# Designing a minibinder for a bacterial TIR domain

How does a small protein grip a surface that is both oily and charged? This site, on a TIR domain-containing protein from Pseudomonadota, mixes leucines, valines and phenylalanines with arginines and glutamates. An 85-residue helical binder has to cover the greasy parts while leaving the charges with partners or water.

Target sequence: MLYTSKRTVGELDLAELSLQGVILASGVGEKSAKFPCGGACARLPLVSQANPVLIFVTHCWENSDDYLRVFEYLESQRNFFYRNYSTPEQRPQGDKEALRESLRKQIAPSEAVIGLSSLFDAHQELLTFQLRFAQASHKPVILMKPFGARKDVPKALRDLANEVVDWDERALVDAIRRQARHEETTRWDTIEFKLD

Starting binder: GKKDEEFLEKAVKYKREFAKKFLAWQASSASSSEKEKMRDKAKKEGEAAAKELINLEKSSNFSEEMEIKAEDYINVLFANIYKLD

Modelled complex:
Amino acid sequence: MLYTSKRTVGELDLAELSLQGVILASGVGEKSAKFPCGGACARLPLVSQANPVLIFVTHCWENSDDYLRVFEYLESQRNFFYRNYSTPEQRPQGDKEALRESLRKQIAPSEAVIGLSSLFDAHQELLTFQLRFAQASHKPVILMKPFGARKDVPKALRDLANEVVDWDERALVDAIRRQARHEETTRWDTIEFKLD
Amino acid sequence: GKKDEEFLEKAVKYKREFAKKFLAWQASSASSSEKEKMRDKAKKEGEAAAKELINLEKSSNFSEEMEIKAEDYINVLFANIYKLD
Repeated sequence: MLYTSKRTVGELDLAELSLQGVILASGVGEKSAKFPCGGACARLPLVSQANPVLIFVTHCWENSDDYLRVFEYLESQRNFFYRNYSTPEQRPQGDKEALRESLRKQIAPSEAVIGLSSLFDAHQELLTFQLRFAQASHKPVILMKPFGARKDVPKALRDLANEVVDWDERALVDAIRRQARHEETTRWDTIEFKLD
Repeated sequence: GKKDEEFLEKAVKYKREFAKKFLAWQASSASSSEKEKMRDKAKKEGEAAAKELINLEKSSNFSEEMEIKAEDYINVLFANIYKLD
């Protein structure tokens, strides 16, 4: 029976789009199973020199203080190996879409996205685009509070994050290990439970 | 509006069309050369569809809420295209 619904494009069609996205993400082909999603919990390699974690740090085409600070913090941790895909110095020529496409290509190969909430006030649109593409790509988002500020992270950003982290070298690395590689950081789980 | 409905209809159509091409490529037992051609064609067609959605977004006076939805659909299509890589 060939039954086509010309009216399925209504507001509830988003549920069908989500199902198609889940089907593609959960596809069991040789090429689509790099990261088993949801149902199949395959172990990823531990972070090591041979298997560095692949990260993207949000930026708005300049080396902001918090952007540079991320790398100072990561470098402070002796057995933490990473590869950075962010290229703020390589701003493409063109319109807004050219900037967006470059950011998509930087995010796509990463295993985790480190979001800098300090970019929100001056660069809200471009920052939220990066975090929203990370969500569309099923990349975990680790959101950093602004360095030295006591303000809460905006709810709009918090809603896009898998985890919100203070500026602490160990906390940042543990969040990356946990989110990107599912490494055991039980100390943090215990602390969060006690604070409840 | 009418432009909102046109965008959503095309976005659903293009996502479904790409999903079919992706599944056909994934399931194919053809030679690696033929699978590479299938992948390249699917990628080119997916990128053309994404460009059409971008152009429709640019030419439409979407509300802020609809702009966010439109960008999410475009981003999902690109995220799926990158899975061919």

All structures and binding effects here are computed, not measured, and may be mistaken. Each mutant is built on the current lead, the best design so far, and compared with it.

1. Q: Binder F22, in helix 1, rests against target L24. How does the F22I mutant stack up against the starting design?

A: Roughly level in predicted binding, so it is not kept. I22 finds no lasting partner, and the binder shifts, pulling its K15 and Y73 off target L17. The contacts don't explain why these losses cost so little.

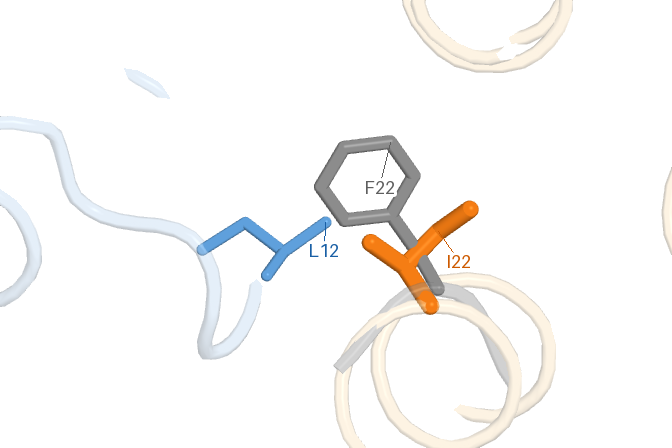
F22I near target L12, with the old binder laid onto the new pose; old side chains are gray, new ones orange and target residues blue. The close-ups each come from a single predicted structure, whose polar contacts are dashed; the text goes by what most predictions agree on, which may be fewer bonds.

2. Q: Neither binder V12 (helix 1) nor N80 (helix 3) touches the target consistently. Weaker or stronger with V12Y and N80V?

A: Neither, by prediction, and both are dropped. Y12 remains unengaged, while V80 meets target L19, V22 and I23. The binder moves and its K15 loses a hydrogen bond to the target L17 backbone, perhaps cancelling the hydrophobic gain.

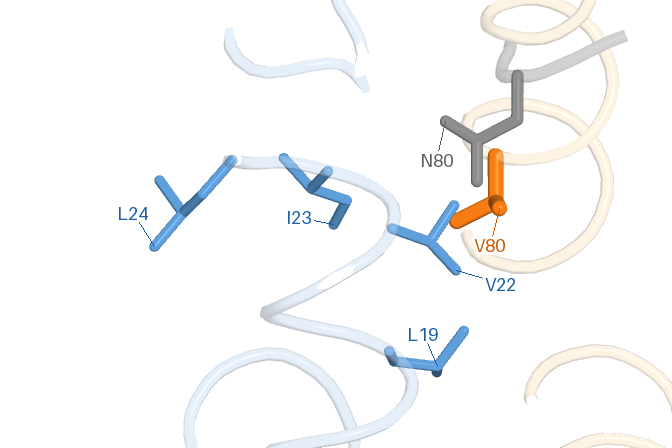
N80V with target L19, V22, I23 and L24.

3. Q: In binder helix 3, I68 grazes target R132 and Y73 lies against target L17. Following I68V and Y73K, how does binding compare?

A: It is predicted to be worse, and the lead stands. V68 makes a backbone hydrogen bond to target R132, but K73 has no stable contact and the repositioned binder's K15 leaves target L17. Uncovering that leucine may be the cost, though F22I lost the same contacts harmlessly and neither mutation is tested alone.

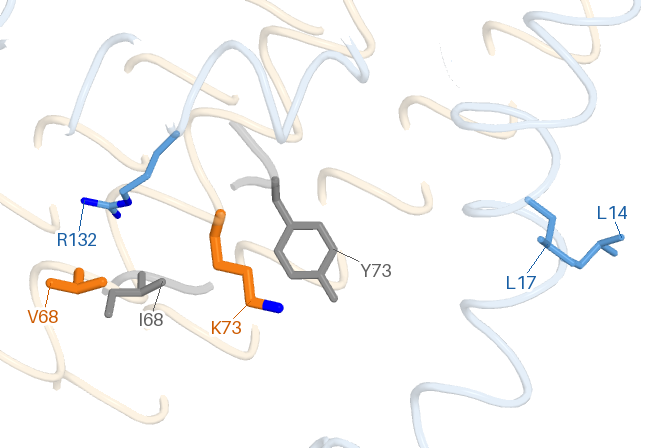
Y73K and I68V with target L14, L17 and R132.

4. Q: Binder R16, in helix 1, has no regular target partner. With R16H, is binding tightened or loosened?

A: Tightened, the model suggests, and R16H enters the lead. The binder settles differently, but H16 has no persistent contact in this model either, so the gain lacks a direct explanation.

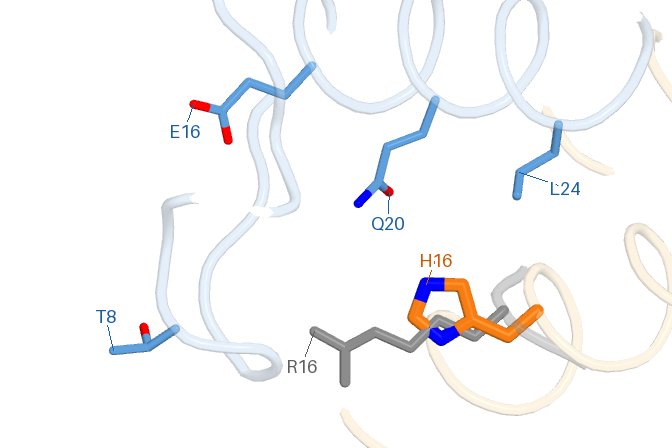
R16H with target T8, E16, Q20 and L24.

5. Q: In binder helix 3, F78 leans on target R104 and K83 brushes target V22. Does the mutant with F78V and K83Q bind more tightly than the current lead?

A: Yes, in the prediction, and both mutations carry forward. V78 still meets target R104, Q83 makes no firm contact, and a shift brings binder N75 against target F129. Helix 3 may sit better, but the credit cannot be divided.

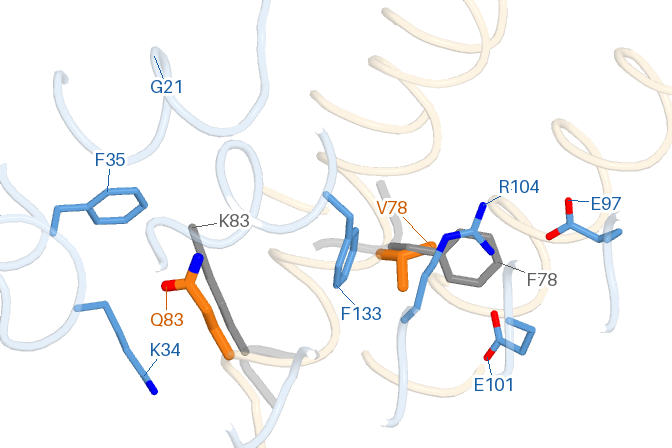
F78V and K83Q with target residues including E101, R104 and F133.

6. Q: Binder N80 now touches target L19. Any binding benefit from N80V alone?

A: None. It is a predicted liability and is discarded. V80 loses touch with the target as the binder moves, despite a new salt bridge from binder E67 to target R100. Valine did reach target L19 in mutant 2, so its fit probably depends on the surrounding sequence and pose.

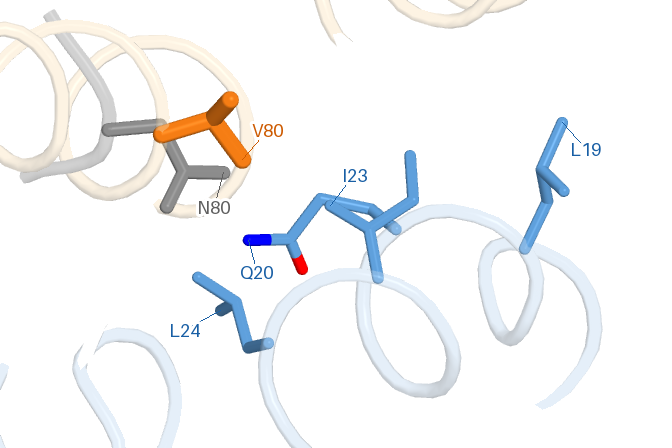
N80V with target L19, Q20, I23 and L24.

7. Q: Binder V76, in helix 3, only skims target A136. How does V76F stack up against the current lead?

A: Behind it in predicted binding, so valine stays. F76 reaches target L14 and L17, but the binder is displaced. The ring may be too bulky for the helix to seat well.

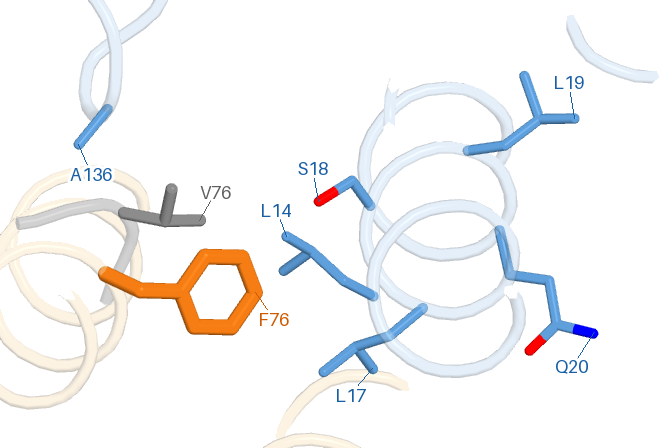
V76F with target L14, L17, S18, L19, Q20 and A136.

8. Q: Binder K15, in helix 1, now lies against target S18. Weaker or stronger with K15I?

A: Stronger, as modelled, and this becomes the current lead. I15 contacts target L17, as do binder Y73 and V76, while binder D72 meets target L14. Replacing a flexible, charged side chain with a branched hydrocarbon plausibly helps a hydrophobic cluster close around L17.

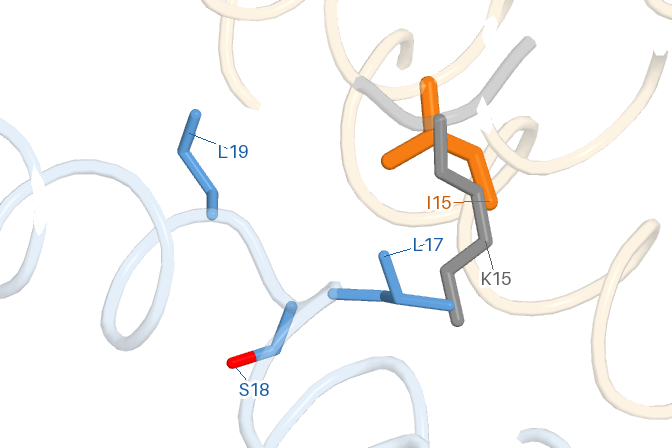
K15I with target L17, S18 and L19.

9. Q: In binder helix 3, I68 hydrogen-bonds through its backbone to target R132, while N75 hydrogen-bonds to target R104 and touches F129 and F133. Following I68D and N75L, how does binding compare?

A: It is predicted to be far worse, and both are rejected. D68 disengages, and L75 sits against target R132, F133 and A136 without bonding to R104. Binder I54 also leaves target E97. The missing hydrogen bonds are likely contributors, but either mutation could be responsible.

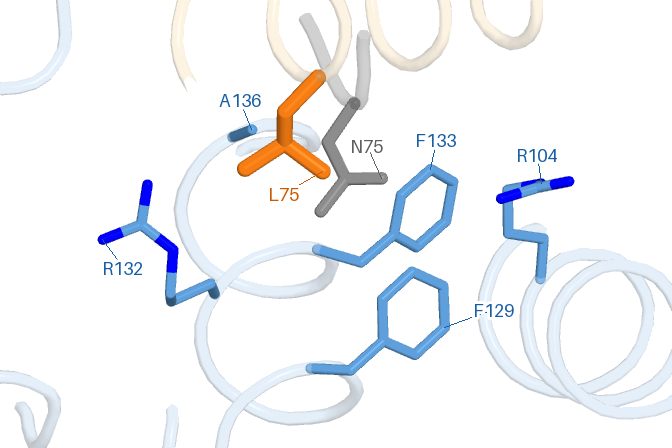
N75L with target R104, F129, R132, F133 and A136.

10. Q: Binder N75 links target R104 with the F129 and F133 rings. With N75D, is binding tightened or loosened?

A: Greatly loosened, by prediction, so the lead is unchanged. D75 forms a salt bridge with target R104 and keeps F133, but loses F129. Burying a charge beside aromatic rings may cost more than the salt bridge repays.

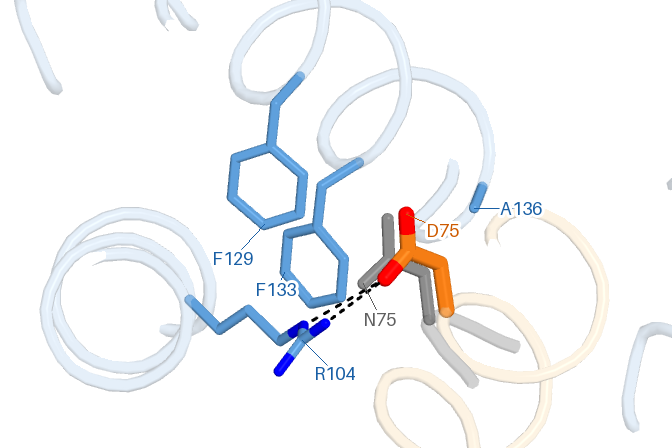
N75D with target R104, F129, F133 and A136.

11. Q: Binder V12 now nestles against target L12 and L17. Does V12Q bind more tightly than the current lead?

A: No, computed binding is essentially unchanged, and valine remains. Q12 only grazes target G10, L12 and L17. A new salt bridge from binder K69 to target E11 may offset the looser packing.

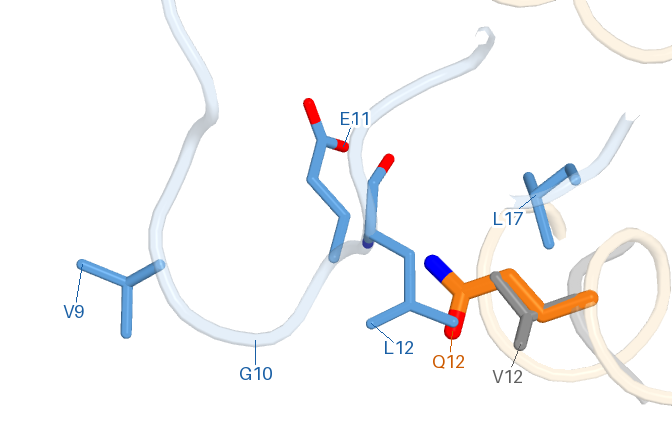
V12Q with target V9, G10, E11, L12 and L17.

12. Q: Binder L8, in helix 1, lightly touches target V9 and G10. Any binding benefit from L8M?

A: No predicted benefit or harm, and it is not adopted. M8 has no sustained contact, suggesting that this edge position contributes little.

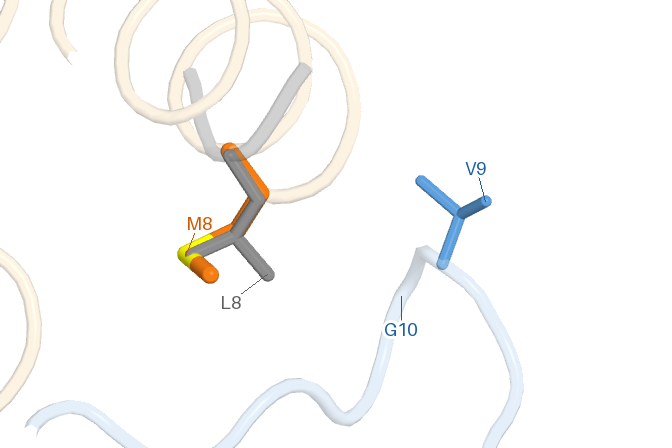
L8M with target V9 and G10.

13. Q: Binder N75 bonds to target R104 alongside F129 and F133. How does N75F stack up against the current lead?

A: Far behind it in predicted binding, so asparagine stays. F75 contacts target F129, R132 and F133 but cannot hydrogen-bond to R104, and binder V78 loses that arginine too. Taken with leucine and aspartate, this suggests the spot needs a side chain that is small, polar and uncharged.

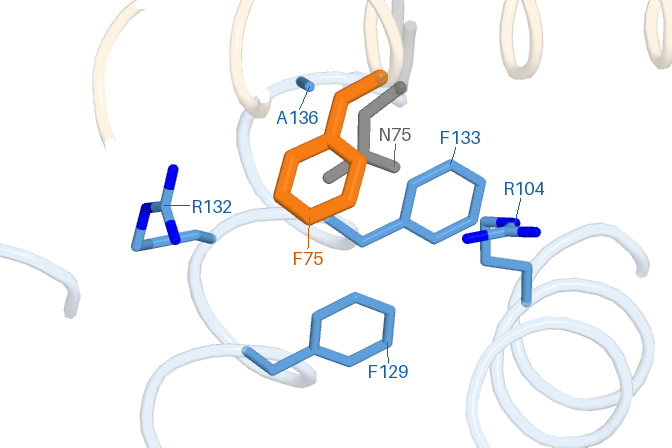
N75F with target R104, F129, R132, F133 and A136.

14. Q: Binder E71, in helix 3, forms salt bridges with target R100 and R132 but sits near the negative E125. Weaker or stronger with E71W?

A: Neither, the model says, and glutamate is retained. W71 spreads across target R100, E125, T128 and F129. Broader packing and relief from repulsion may balance the lost salt bridges.

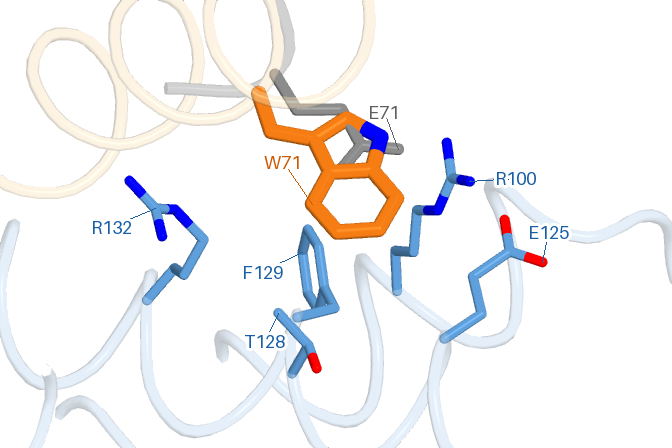
E71W with target R100, E125, T128, F129 and R132.

15. Q: Binder L23, in helix 1, contacts target I23 and V28. Following L23Y, how does binding compare?

A: It is predicted to be comparable, and the lead stays. Y23 keeps target I23, trades V28 for L19 and hydrogen-bonds to the L19 backbone. Binder N80 gains a bond to the target L17 backbone while binder H16 loses the contact it has by now made with L17. The exchange looks about even.

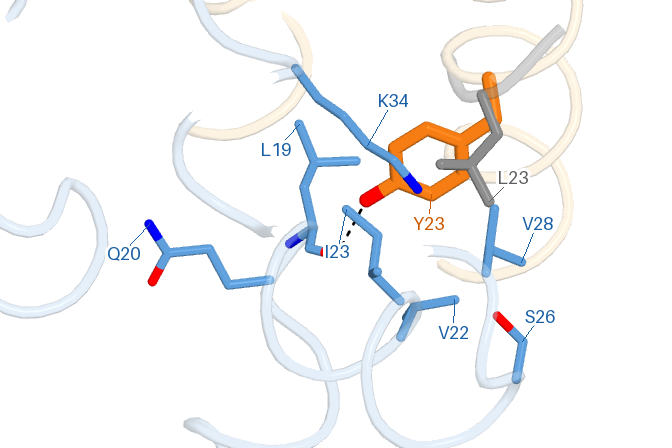
L23Y with target residues including L19, I23 and V28.

16. Q: Binder Y82, in helix 3, lies across target R104, A108 and F133. With Y82V, is binding tightened or loosened?

A: Sharply loosened, in the model, so tyrosine stays. V82 reaches only target A108. It is probably too short to replace the ring's coverage of R104 and F133.

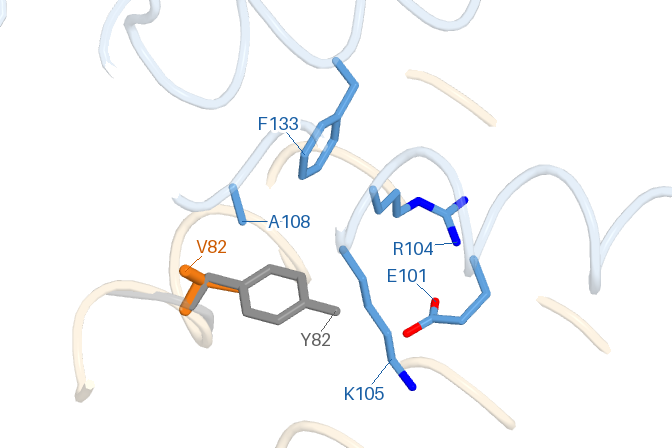
Y82V with target E101, R104, K105, A108 and F133.

17. Q: Binder V78 touches target R104 and F133. Does V78R bind more tightly than the current lead?

A: No, predicted binding is much the same, and it is not kept. R78 forms a salt bridge with target E101, but loses F133 and puts a positive charge against R104. These effects may cancel.

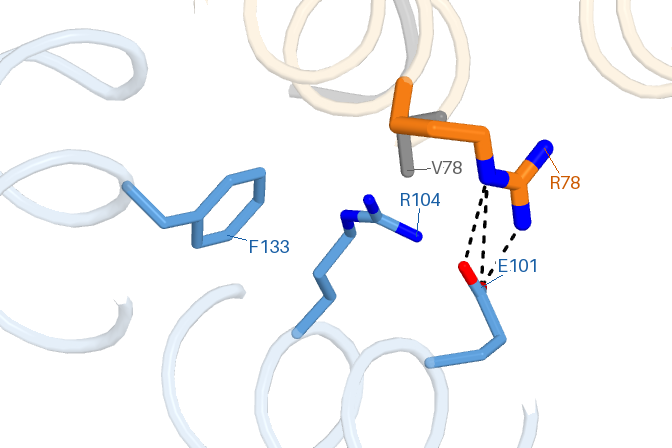
V78R with target E101, R104 and F133.

The best design overall is mutant 8, carrying K15I, R16H, F78V and K83Q. It is predicted to bind far better than the start, with a confidently modelled interface.

Final binder: GKKDEEFLEKAVKYIHEFAKKFLAWQASSASSSEKEKMRDKAKKEGEAAAKELINLEKSSNFSEEMEIKAEDYINVLVANIYQLD

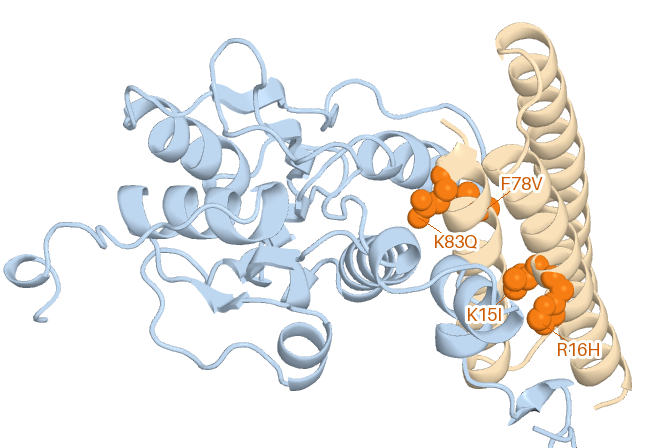
The final complex, with the target pale blue, the binder pale orange and side chains that differ from the start as orange spheres.

What does this target want? The predictions favor a binder anchored by helix 3 on the target's R104, F129 and F133. Binder position 75 does best with asparagine's neutral amide, which hydrogen-bonds to R104 beside the rings, and position 82 with a large side chain such as tyrosine. They also favor hydrophobic cover for target L14 and L17, supplied by binder I15, Y73 and a compact V76, with binder N80 against target L19.

Salt bridges from binder K58 to target D95, and from binder E71 and D72 to target R132, complete the modelled interface, although tryptophan does about as well at 71. Binder positions 8, 12, 22, 23 and 78 also tolerate the substitutions tried. The predictions argue against a charge or a large hydrophobic group at 75, a small residue at 82, a bulky ring at 76 and valine at 80. A new salt bridge or extra packing is not enough by itself to improve predicted binding.